# Side-chain replacements in a nanobody against UPF0235 protein GX298_08445

The target is UPF0235 protein GX298_08445 from Planctomycetota: MSKRADKTADTSEVSPVPFARFTVKVVPGSSRTQCCGVHDGMMRIRLAAPPEKGKANKALIAYLAGLLSVKKNAVRILSGQAAPIKQIVVEGLDDATVTACLDRATS

The starting nanobody, numbered sequentially along its chain: QVQLQESGGGLVQAGGSLRLSCAASGSISSTDIMGWYRQAPGKQRELVAAISSDGNALYANSVKGRFTISRDNAANTVYLQMNSLKPEDTAVYYCNVDRFLDYASNLQYWGQGTQVTVSS

Structure prediction before any mutation:
Amino acid sequence: MSKRADKTADTSEVSPVPFARFTVKVVPGSSRTQCCGVHDGMMRIRLAAPPEKGKANKALIAYLAGLLSVKKNAVRILSGQAAPIKQIVVEGLDDATVTACLDRATS
Amino acid sequence: QVQLQESGGGLVQAGGSLRLSCAASGSISSTDIMGWYRQAPGKQRELVAAISSDGNALYANSVKGRFTISRDNAANTVYLQMNSLKPEDTAVYYCNVDRFLDYASNLQYWGQGTQVTVSS
């Protein structure tokens, strides 16, 4: 039996990382907020928010928190605060759970 | 492939300071997030701090205001300045690189860990 593979050899024998990380591309000025599917390795999100960056970021965080059933303070933008491509961190969930939720939200 | 080597751990009195360093060998992408996790005996490994290549940092609430993460992109090195240390900070500290492959995939690289012990 093999205990070693490159992907599974990423960690010690302890518990997994306590948060999920993923990349989104935001399309500002849209009339409805929705996940639009994965393109170029990123989930595209149309965001119904005013063009002011602070308001768009707040709307994105609120949308993701609602989809993922977590509190807003569990969702943070780690990079791309002022850019359409953003790296998102969600505390308290793993990557697989986040991916499944976002895929279900995509129409 | 990335290999991580931590240094700077040790024994320190409460209220003291330590600076951890972690050098990554191999290629680091501009989308890689570097960070520090810790694990105390009998507890799950928890995030301490993470930093993107453009310098945006995330901190656990328990360390905000006391710890500072920084990153030297040219040297592929991440640092953790730990000030005002408390006995509760005692743990093995692990360097981490989180590589985003795409939306549904990432790879995590871990160092071997460095012990930090804070005595009262």
């Amino acid at each position: 039996m093999s205990k070693r593979a490159d992907k599974t050899a990423d960690t010690s024998e302890v518990s997994p990382v306590p948060f999920a990380r993923f990349t989104v591309k935001v399309v500002p000025g849209s009339s409805r907020t929705q996940c639009c599917g994965v393109h170029d390795g990123m989930m595209r999100i149309r965001l119904a928010a005013p063009p002011e960056k602070g308001k768009a970021n707040k709307a994105l965080i609120a949308y993701l928190a609602g989809l993922l059933s977590v509190k807003k303070n569990a969702v943070r933008i780690l990079s791309g605060q002022a850019a359409p491509i953003k790296q998102i961190v969600v505390e308290g969930l793993d990557d697989a759970t986040v991916t499944a939720c976002l895929d279900r939200a995509t129409s | 492939q990335v290999q991580l080597q931590e240094s700077g751990g040790g024994l320190v009195q409460a209220g003291g300071s330590l600076r951890l360093s972690c050098a990554a060998s191999g290629s680091i992408s501009s989308t890689d997030i570097m960070g520090w996790y810790r694990q105390a005996p009998g507890k799950q490994r928890e995030l301490v701090a993470a930093i993107s290549s453009d310098g945006n940092a995330l901190y656990a609430n328990s360390v905000k205001g006391r710890f500072t993460i920084s990153r030297d992109n040219a040297a592929n090195t991440v640092y953790l300045q730990m000030n005002s240390l408390k006995p509760e900070d005692t743990a093995v500290y692990y360097c981490n690189v989180d590589r985003f492959l795409d939306y549904a995939s990432n790879l995590q690289y871990w160092g071997q860990g460095t012990q930090v012990t804070v005595s009262s």

All structures and binding effects here are computed predictions, not experimental findings.

## Ile33 to Pro

For Ile33 to Pro, the computed result is weaker binding than the starting design, which remains the current lead. This CDR1 isoleucine rests against target Leu78, and the variant has no reliable pose. Proline probably offers too little hydrophobic reach and may distort the backbone.

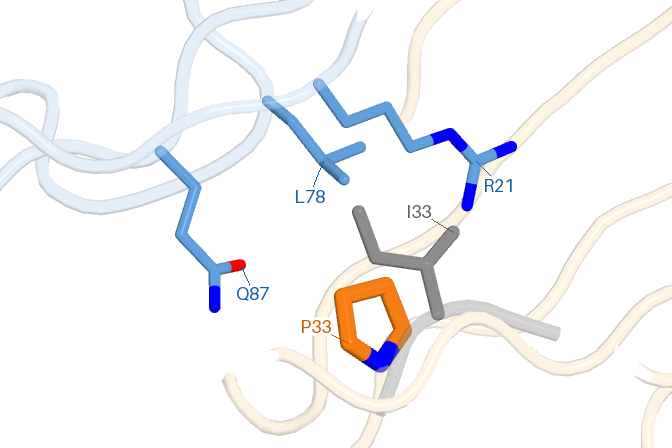
Ile33 to Pro near target Arg21, Leu78 and Gln87, with the old side chain gray, the new one orange and target residues blue. These views use one predicted model apiece and draw its polar contacts as dashes; a bond that most other predictions lack is treated as absent in the text.

## Leu58 to Asn

According to the structural model, Leu58 to Asn decreases binding. In CDR2, leucine lies against target Arg76 and Val89, a surface that a small polar amide likely covers poorly. The variant cannot be placed with confidence and is dropped.

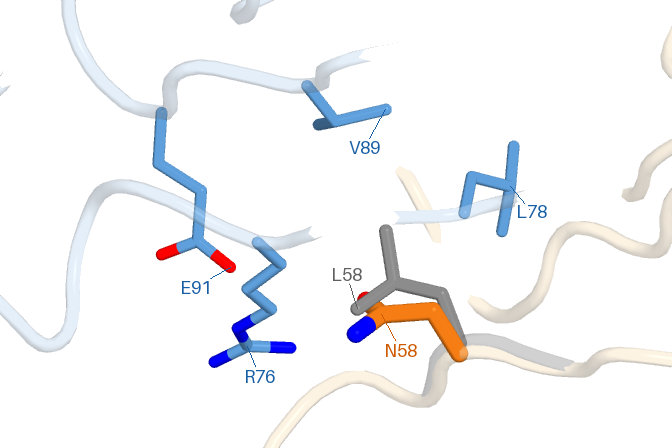
Leu58 to Asn, laid onto the earlier pose, with target Arg76, Leu78, Val89 and Glu91.

## Gln108 to Asp

Gln108 to Asp gets a neutral predicted verdict. The CDR3 glutamine only grazes target Arg21. In a shifted pose, aspartate forms a salt bridge with target Arg4 and a backbone hydrogen bond with Ala5. These contacts bring no clear benefit, so Gln108 stays.

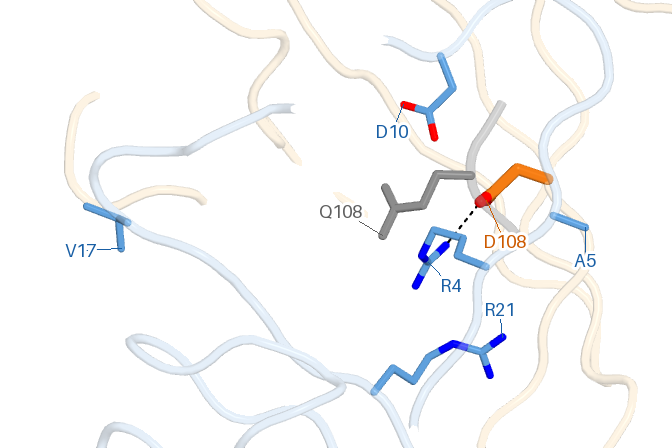
Gln108 to Asp with target Arg4, Ala5, Asp10, Val17 and Arg21.

## Tyr109 to Trp

With Tyr109 to Trp, computed binding is essentially unaltered. Neither CDR3 residue holds a steady contact with the target, so the larger ring seems to have nothing to work on. The pose moves, bringing binder Asn56 against target Leu78, but the replacement is not kept.

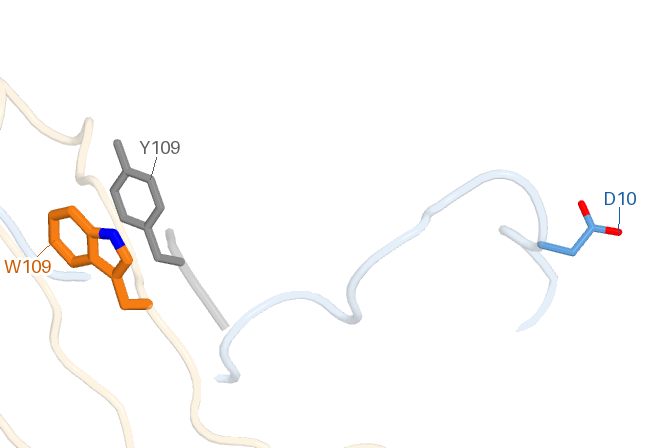
Tyr109 to Trp with target Asp10.

## Asn106 to Arg

The model has Asn106 to Arg increasing binding, and this variant becomes the current lead. The CDR3 asparagine merely brushes target Arg21 and Asp95. Arginine lies along Arg21, forms a salt bridge with Asp95 and hydrogen-bonds to the backbone of target Phe19. Its length and positive charge plausibly make that combination possible. The pose also adjusts, letting binder Asp54 hydrogen-bond to target Ser79.

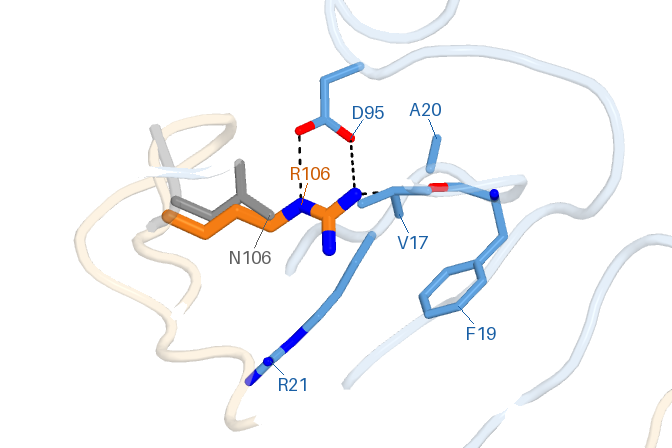
Asn106 to Arg with target Phe19, Arg21 and Asp95.

## Asn56 to Ser, Asp102 to Asn and Arg106 to Gly

For Asn56 to Ser, Asp102 to Asn and Arg106 to Gly together, the predicted verdict is a large loss. No dependable pose emerges, and the set is discarded. In the current lead, CDR2 Asn56 touches target Leu78 and bonds to its backbone, while CDR3 Asp102 hardly meets target Gly41. Glycine cannot supply the Arg106 salt bridge, an obvious suspect, but the effects cannot be separated.

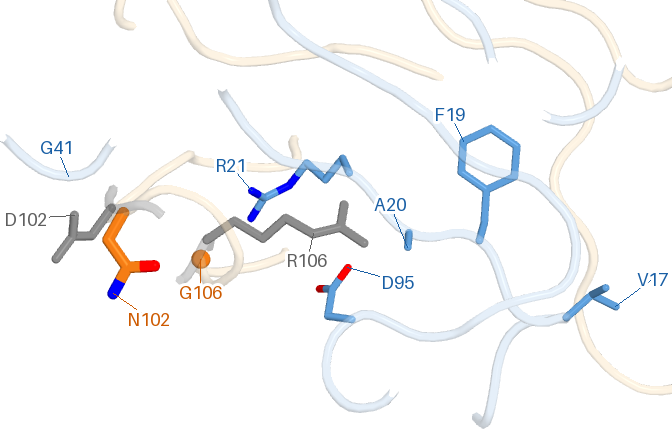
Arg106 to Gly and Asp102 to Asn with target Phe19, Arg21, Gly41 and Asp95.

## Phe100 to Leu

Phe100 to Leu gives much tighter computed binding and is carried forward. The CDR3 phenylalanine sits against target Thr23, whereas leucine settles onto Arg21 and Phe22. As the pose shifts, binder Thr31 meets target Gln87 and binder Leu58 reaches target Phe19.

The smaller, flexible side chain may let the nanobody seat better on these strands. The predicted gain comes even though binder Tyr103 loses its hydrogen bonds to target Gly41 and Asp103, and binder Asp54 loses its bond to target Ser79.

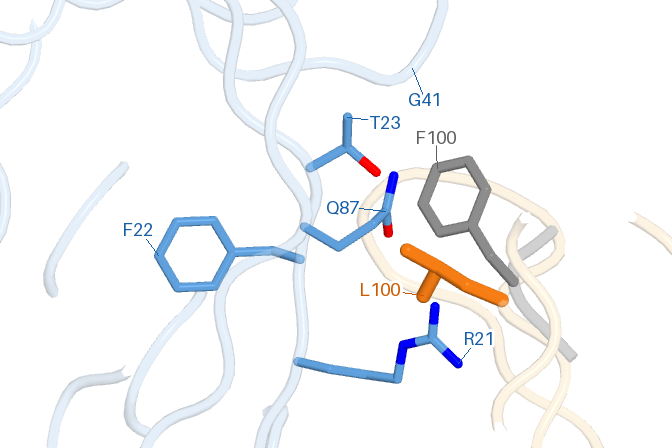
Phe100 to Leu with target Arg21, Phe22 and Thr23.

## Asn56 to Leu, Leu58 to Gln and Asp102 to Trp

In the model, combining Asn56 to Leu, Leu58 to Gln and Asp102 to Trp sharply decreases binding. Leu56 gives up the backbone bond to target Leu78 and moves onto Phe19 and Arg76. Gln58 bonds to the target's Phe19 backbone but leaves Arg76 and Leu78, while Trp102 lies against target Asp40 and Gly41.

Binder Ile33 and Ser52 also lose contacts with Leu78 in the new pose. Releasing that residue may be the cost, though no single replacement can be blamed. None is kept.

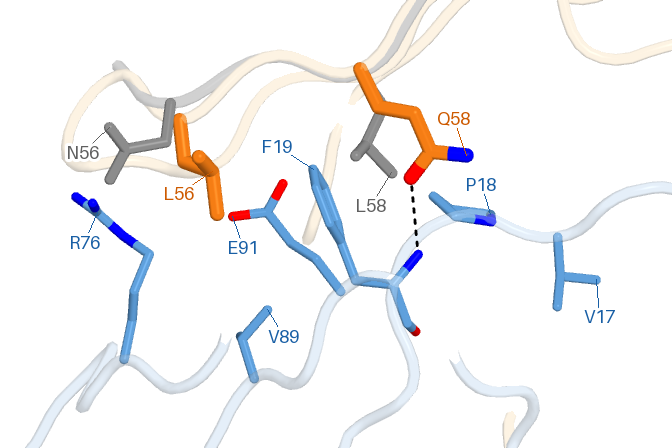
Leu58 to Gln and Asn56 to Leu, with the old binder laid onto the new pose near target Phe19, Arg76 and Val89.

## Ser52 to Thr, Arg99 to Gly and Asp102 to Ser

The predicted verdict on Ser52 to Thr, Arg99 to Gly and Asp102 to Ser is a heavy loss, so the current lead stands. In CDR2, Thr52 touches target Leu78 and Ser79 but lacks serine's hydrogen bond to the Leu78 backbone. Binder Asp54 also loses its hold on target Ser79 and Gly80.

CDR3 positions 99 and 102 make only marginal contact before and after. Threonine's extra methyl may disturb CDR2, or glycine may loosen CDR3, and this variant cannot tell us which.

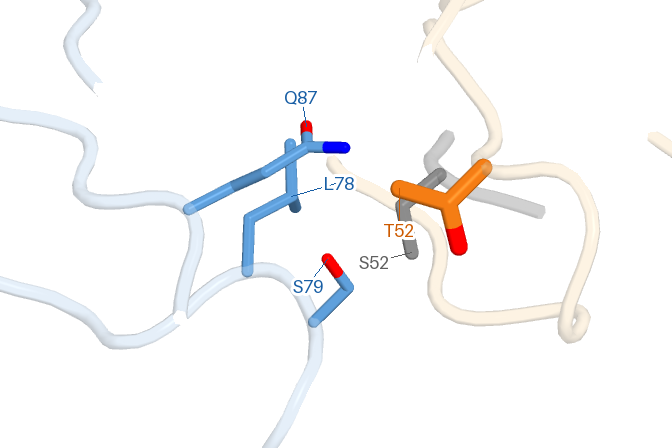
Ser52 to Thr with target Leu78, Ser79 and Gln87.

## Arg106 to Asp

Arg106 to Asp is computed to bind far more weakly, with no trustworthy pose, and is set aside. Arginine pairs with target Asp95 despite the nearby positive charge of target Arg21. Aspartate might seem a good partner for Arg21, but it is short and would probably repel Asp95.

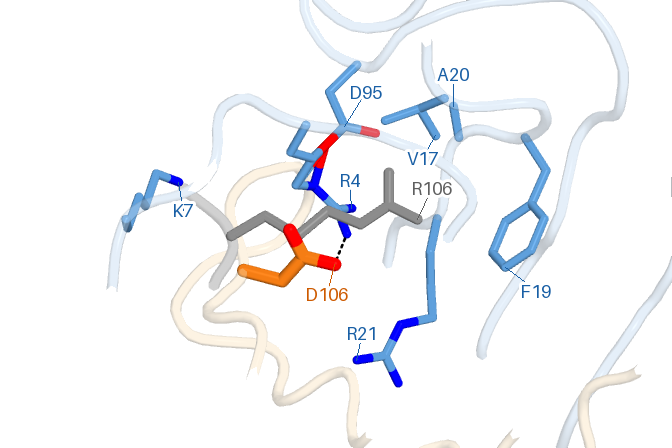
Arg106 to Asp with target Phe19, Arg21 and Asp95.

## Tyr103 to Trp, Ser105 to Ile and Gln108 to Leu

According to the model, Tyr103 to Trp, Ser105 to Ile and Gln108 to Leu together increase binding, and these CDR3 replacements all enter the current lead. Trp103 fills the same largely hydrophobic pocket as tyrosine, lined by target Phe22, Val38, Gly41, Met43, Thr99 and Leu102, and adds a hydrogen bond to target Asp103.

Leu108 keeps glutamine's contact with target Val17 and gains backbone hydrogen bonds with Lys3 and Ala5. Position 105 has no consistent contact either way. In the framework, binder Tyr37 and Arg45 pick up target Pro16. Better pocket filling and backbone pairing could both help, but the credit belongs to the set.

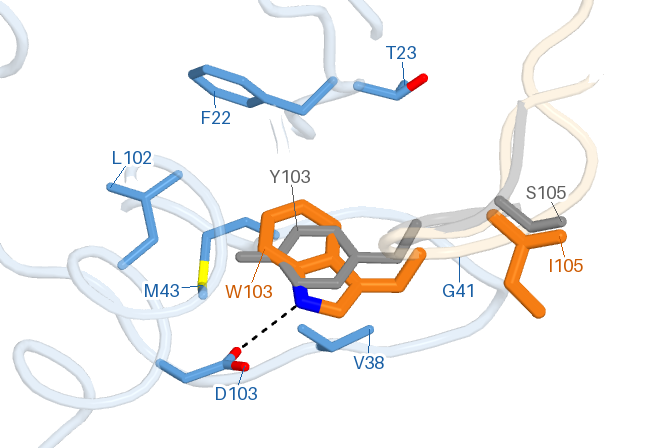
Tyr103 to Trp and Ser105 to Ile with target Phe22, Val38, Met43, Leu102 and Asp103.

## Leu58 to Pro

Leu58 to Pro comes out as a large predicted loss and is not adopted. Leucine now spans target Phe19, Arg76, Leu78 and Val89, while proline reaches only Arg76 and Leu78. The pose shifts, and binder Ile33 loses Phe19 too. Nonpolar character alone appears insufficient without leucine's reach and backbone freedom.

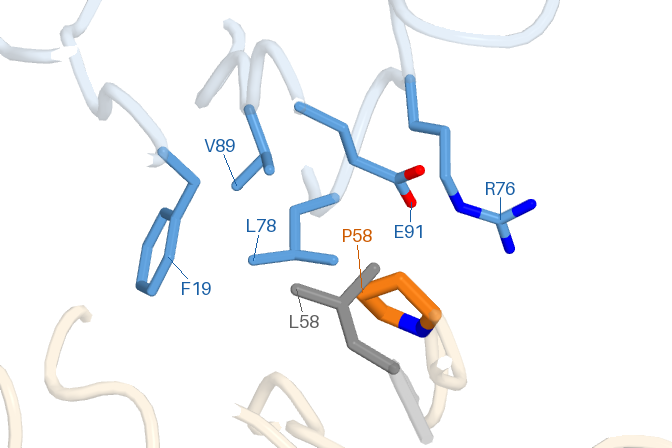
Leu58 to Pro with target Phe19, Arg76, Leu78 and Val89.

## Arg106 to Gln

Computed binding is weaker for Arg106 to Gln, so arginine stays. Glutamine still touches target Arg21 and Asp95, but the salt bridge and the bond to the target's Phe19 backbone are gone. That suggests arginine's charged, hydrogen-bonding tip contributes beyond simply filling the space.

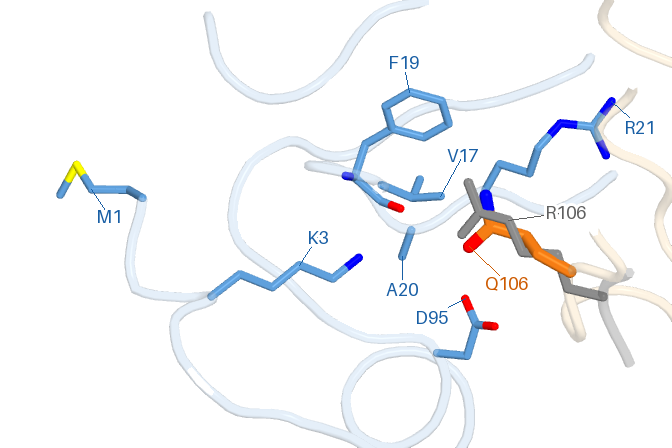
Arg106 to Gln with target Phe19, Arg21 and Asp95.

## Ile33 to Pro in the current lead

On this background, the model finds that Ile33 to Pro greatly decreases binding. Isoleucine covers target Phe19, Arg21 and Leu78, and proline lets go of Phe19. In the altered pose, binder Thr31 loses its backbone bond to Arg21 and its contact with target Gln87. As before, proline seems to compromise both reach and CDR1 shape, and Ile33 is retained.

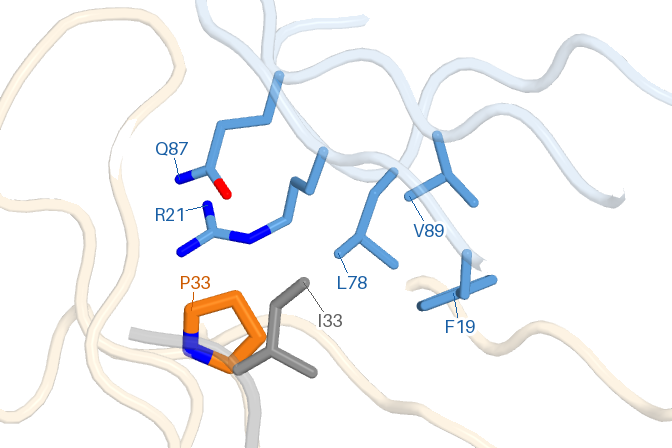
Ile33 to Pro with target Phe19, Arg21, Leu78 and Gln87.

## Leu58 to Tyr

The predicted verdict for Leu58 to Tyr is a steep loss, leaving the current lead unchanged. Tyrosine touches target Arg76 and Glu91 but abandons Phe19, Leu78 and Val89. Framework contacts with target Pro16 and Val17 also disappear. Taken with the other replacements here, this points to a site that suits a medium-sized, branched hydrophobic side chain.

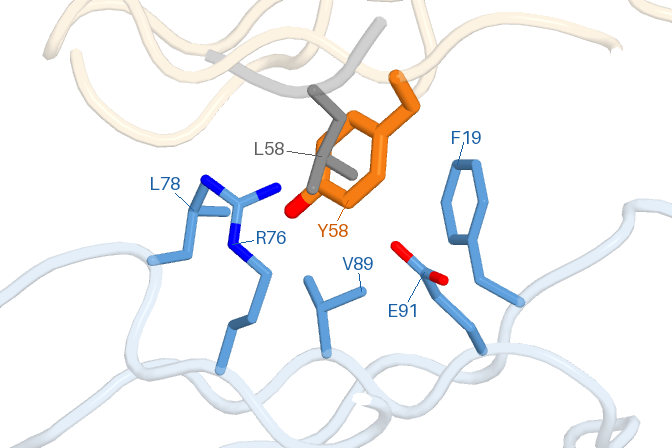
Leu58 to Tyr with target Phe19, Arg76, Leu78, Val89 and Glu91.

## Asp54 to Asn

For Asp54 to Asn, computed binding is much weaker, and aspartate is kept. Both CDR2 residues touch target Ser79, but only aspartate hydrogen-bonds to the backbone of target Gly80. A carboxylate is probably the better acceptor here. The pose also shifts and framework contacts with target Pro16 and Val17 are lost, so the local bond may not explain the whole drop.

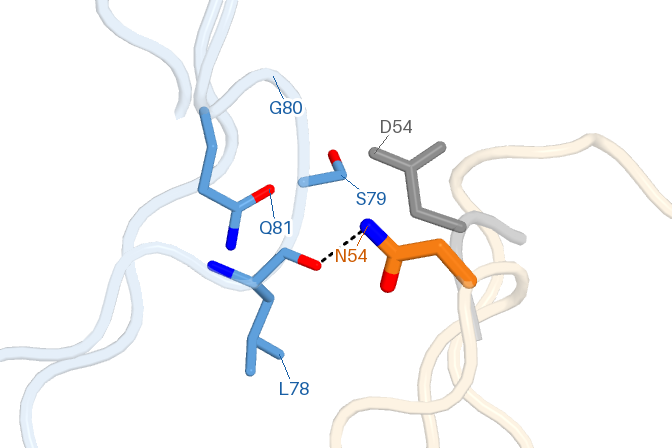
Asp54 to Asn with target Leu78, Ser79, Gly80 and Gln81.

## Arg106 to His

The structural model shows Arg106 to His strongly decreasing binding, and the variant is dropped. In a changed pose, histidine makes backbone bonds with target Lys3 and Ala5 and hydrogen-bonds to Arg4 and Asp95. Shorter and mostly uncharged, it keeps neither the salt bridge nor the bond to target Phe19, and the new contacts apparently do not compensate.

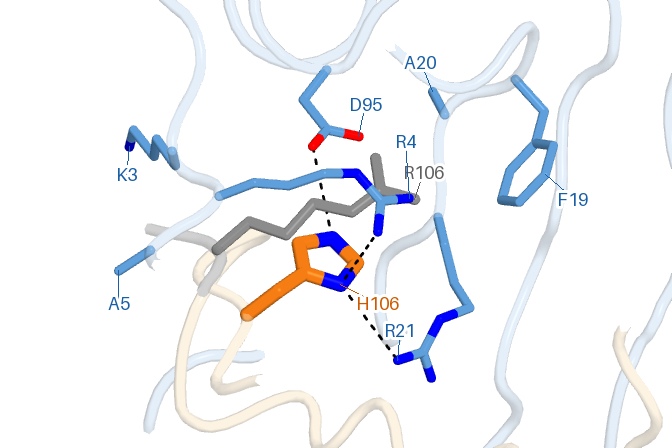
Arg106 to His with target Lys3, Arg4, Ala5, Phe19, Arg21 and Asp95.

## Arg106 to Tyr

Arg106 to Tyr is judged a predicted loss, though a smaller one than histidine, and is not kept. Tyrosine lies against target Arg4 and Arg21 and bonds to the backbones of Ala5 and Arg21 as the pose moves. It loses target Asp95 and Phe19, again suggesting that a neutral side chain cannot do arginine's job.

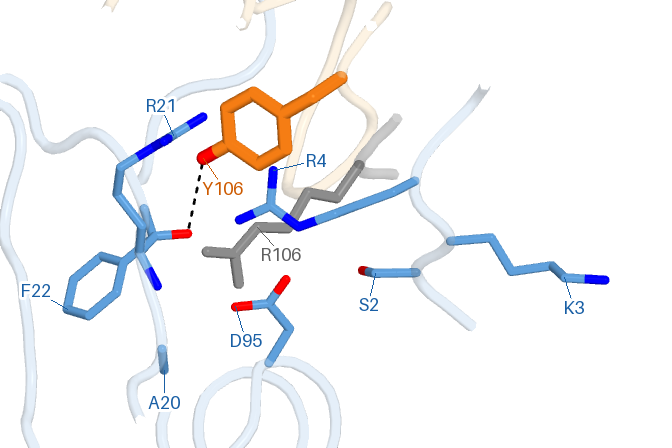
Arg106 to Tyr with target Arg4, Arg21 and Asp95.

## Asp98 to Pro

Asp98 to Pro yields far weaker computed binding and no credible pose, so it is discarded. This CDR3 aspartate holds target Arg21 through a salt bridge and a backbone hydrogen bond. Proline removes the charge and constrains the backbone, and either could account for the result.

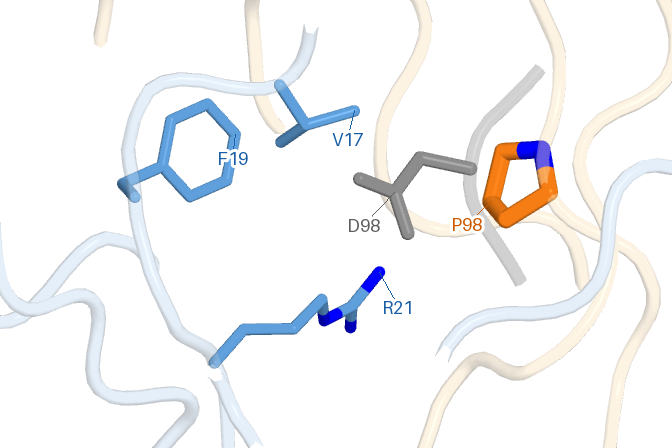
Asp98 to Pro, laid onto the earlier pose, with target Val17, Phe19 and Arg21.

## The resulting design and what the target favors

The best design overall carries Phe100 to Leu, Tyr103 to Trp, Ser105 to Ile, Asn106 to Arg and Gln108 to Leu. It has a confidently modelled interface and is predicted to bind far better than the start.

Its sequence is: QVQLQESGGGLVQAGGSLRLSCAASGSISSTDIMGWYRQAPGKQRELVAAISSDGNALYANSVKGRFTISRDNAANTVYLQMNSLKPEDTAVYYCNVDRLLDWAIRLLYWGQGTQVTVSS

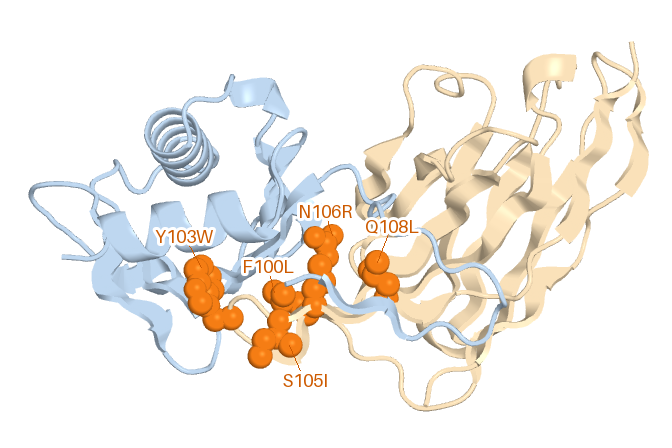
The final complex, with the target pale blue, the binder pale orange and side chains that differ from the start as orange spheres.

The predictions favor branched hydrophobic side chains at binder positions 33 and 58, which together cover target Phe19, Leu78 and Val89. Beside them, they favor keeping the small polar CDR2 residues that bond to the target's backbone at Leu78 and Gly80. Asp54 has direct support, while Ser52 and Asn56 are changed only in combinations.

In CDR3, the predictions favor Asp98 paired with target Arg21, the compact Leu100 against target Arg21 and Phe22, and Arg106 reaching target Asp95 and the Phe19 backbone. An aromatic residue at 103 fills the pocket around target Val38, Met43 and Leu102, although Trp103, Ile105 and Leu108 are supported only as a group.

The predictions argue against proline at binder positions 33, 58 and 98, polar or aromatic side chains at 58, neutralizing Asp54, and trading Arg106 for a neutral or acidic residue.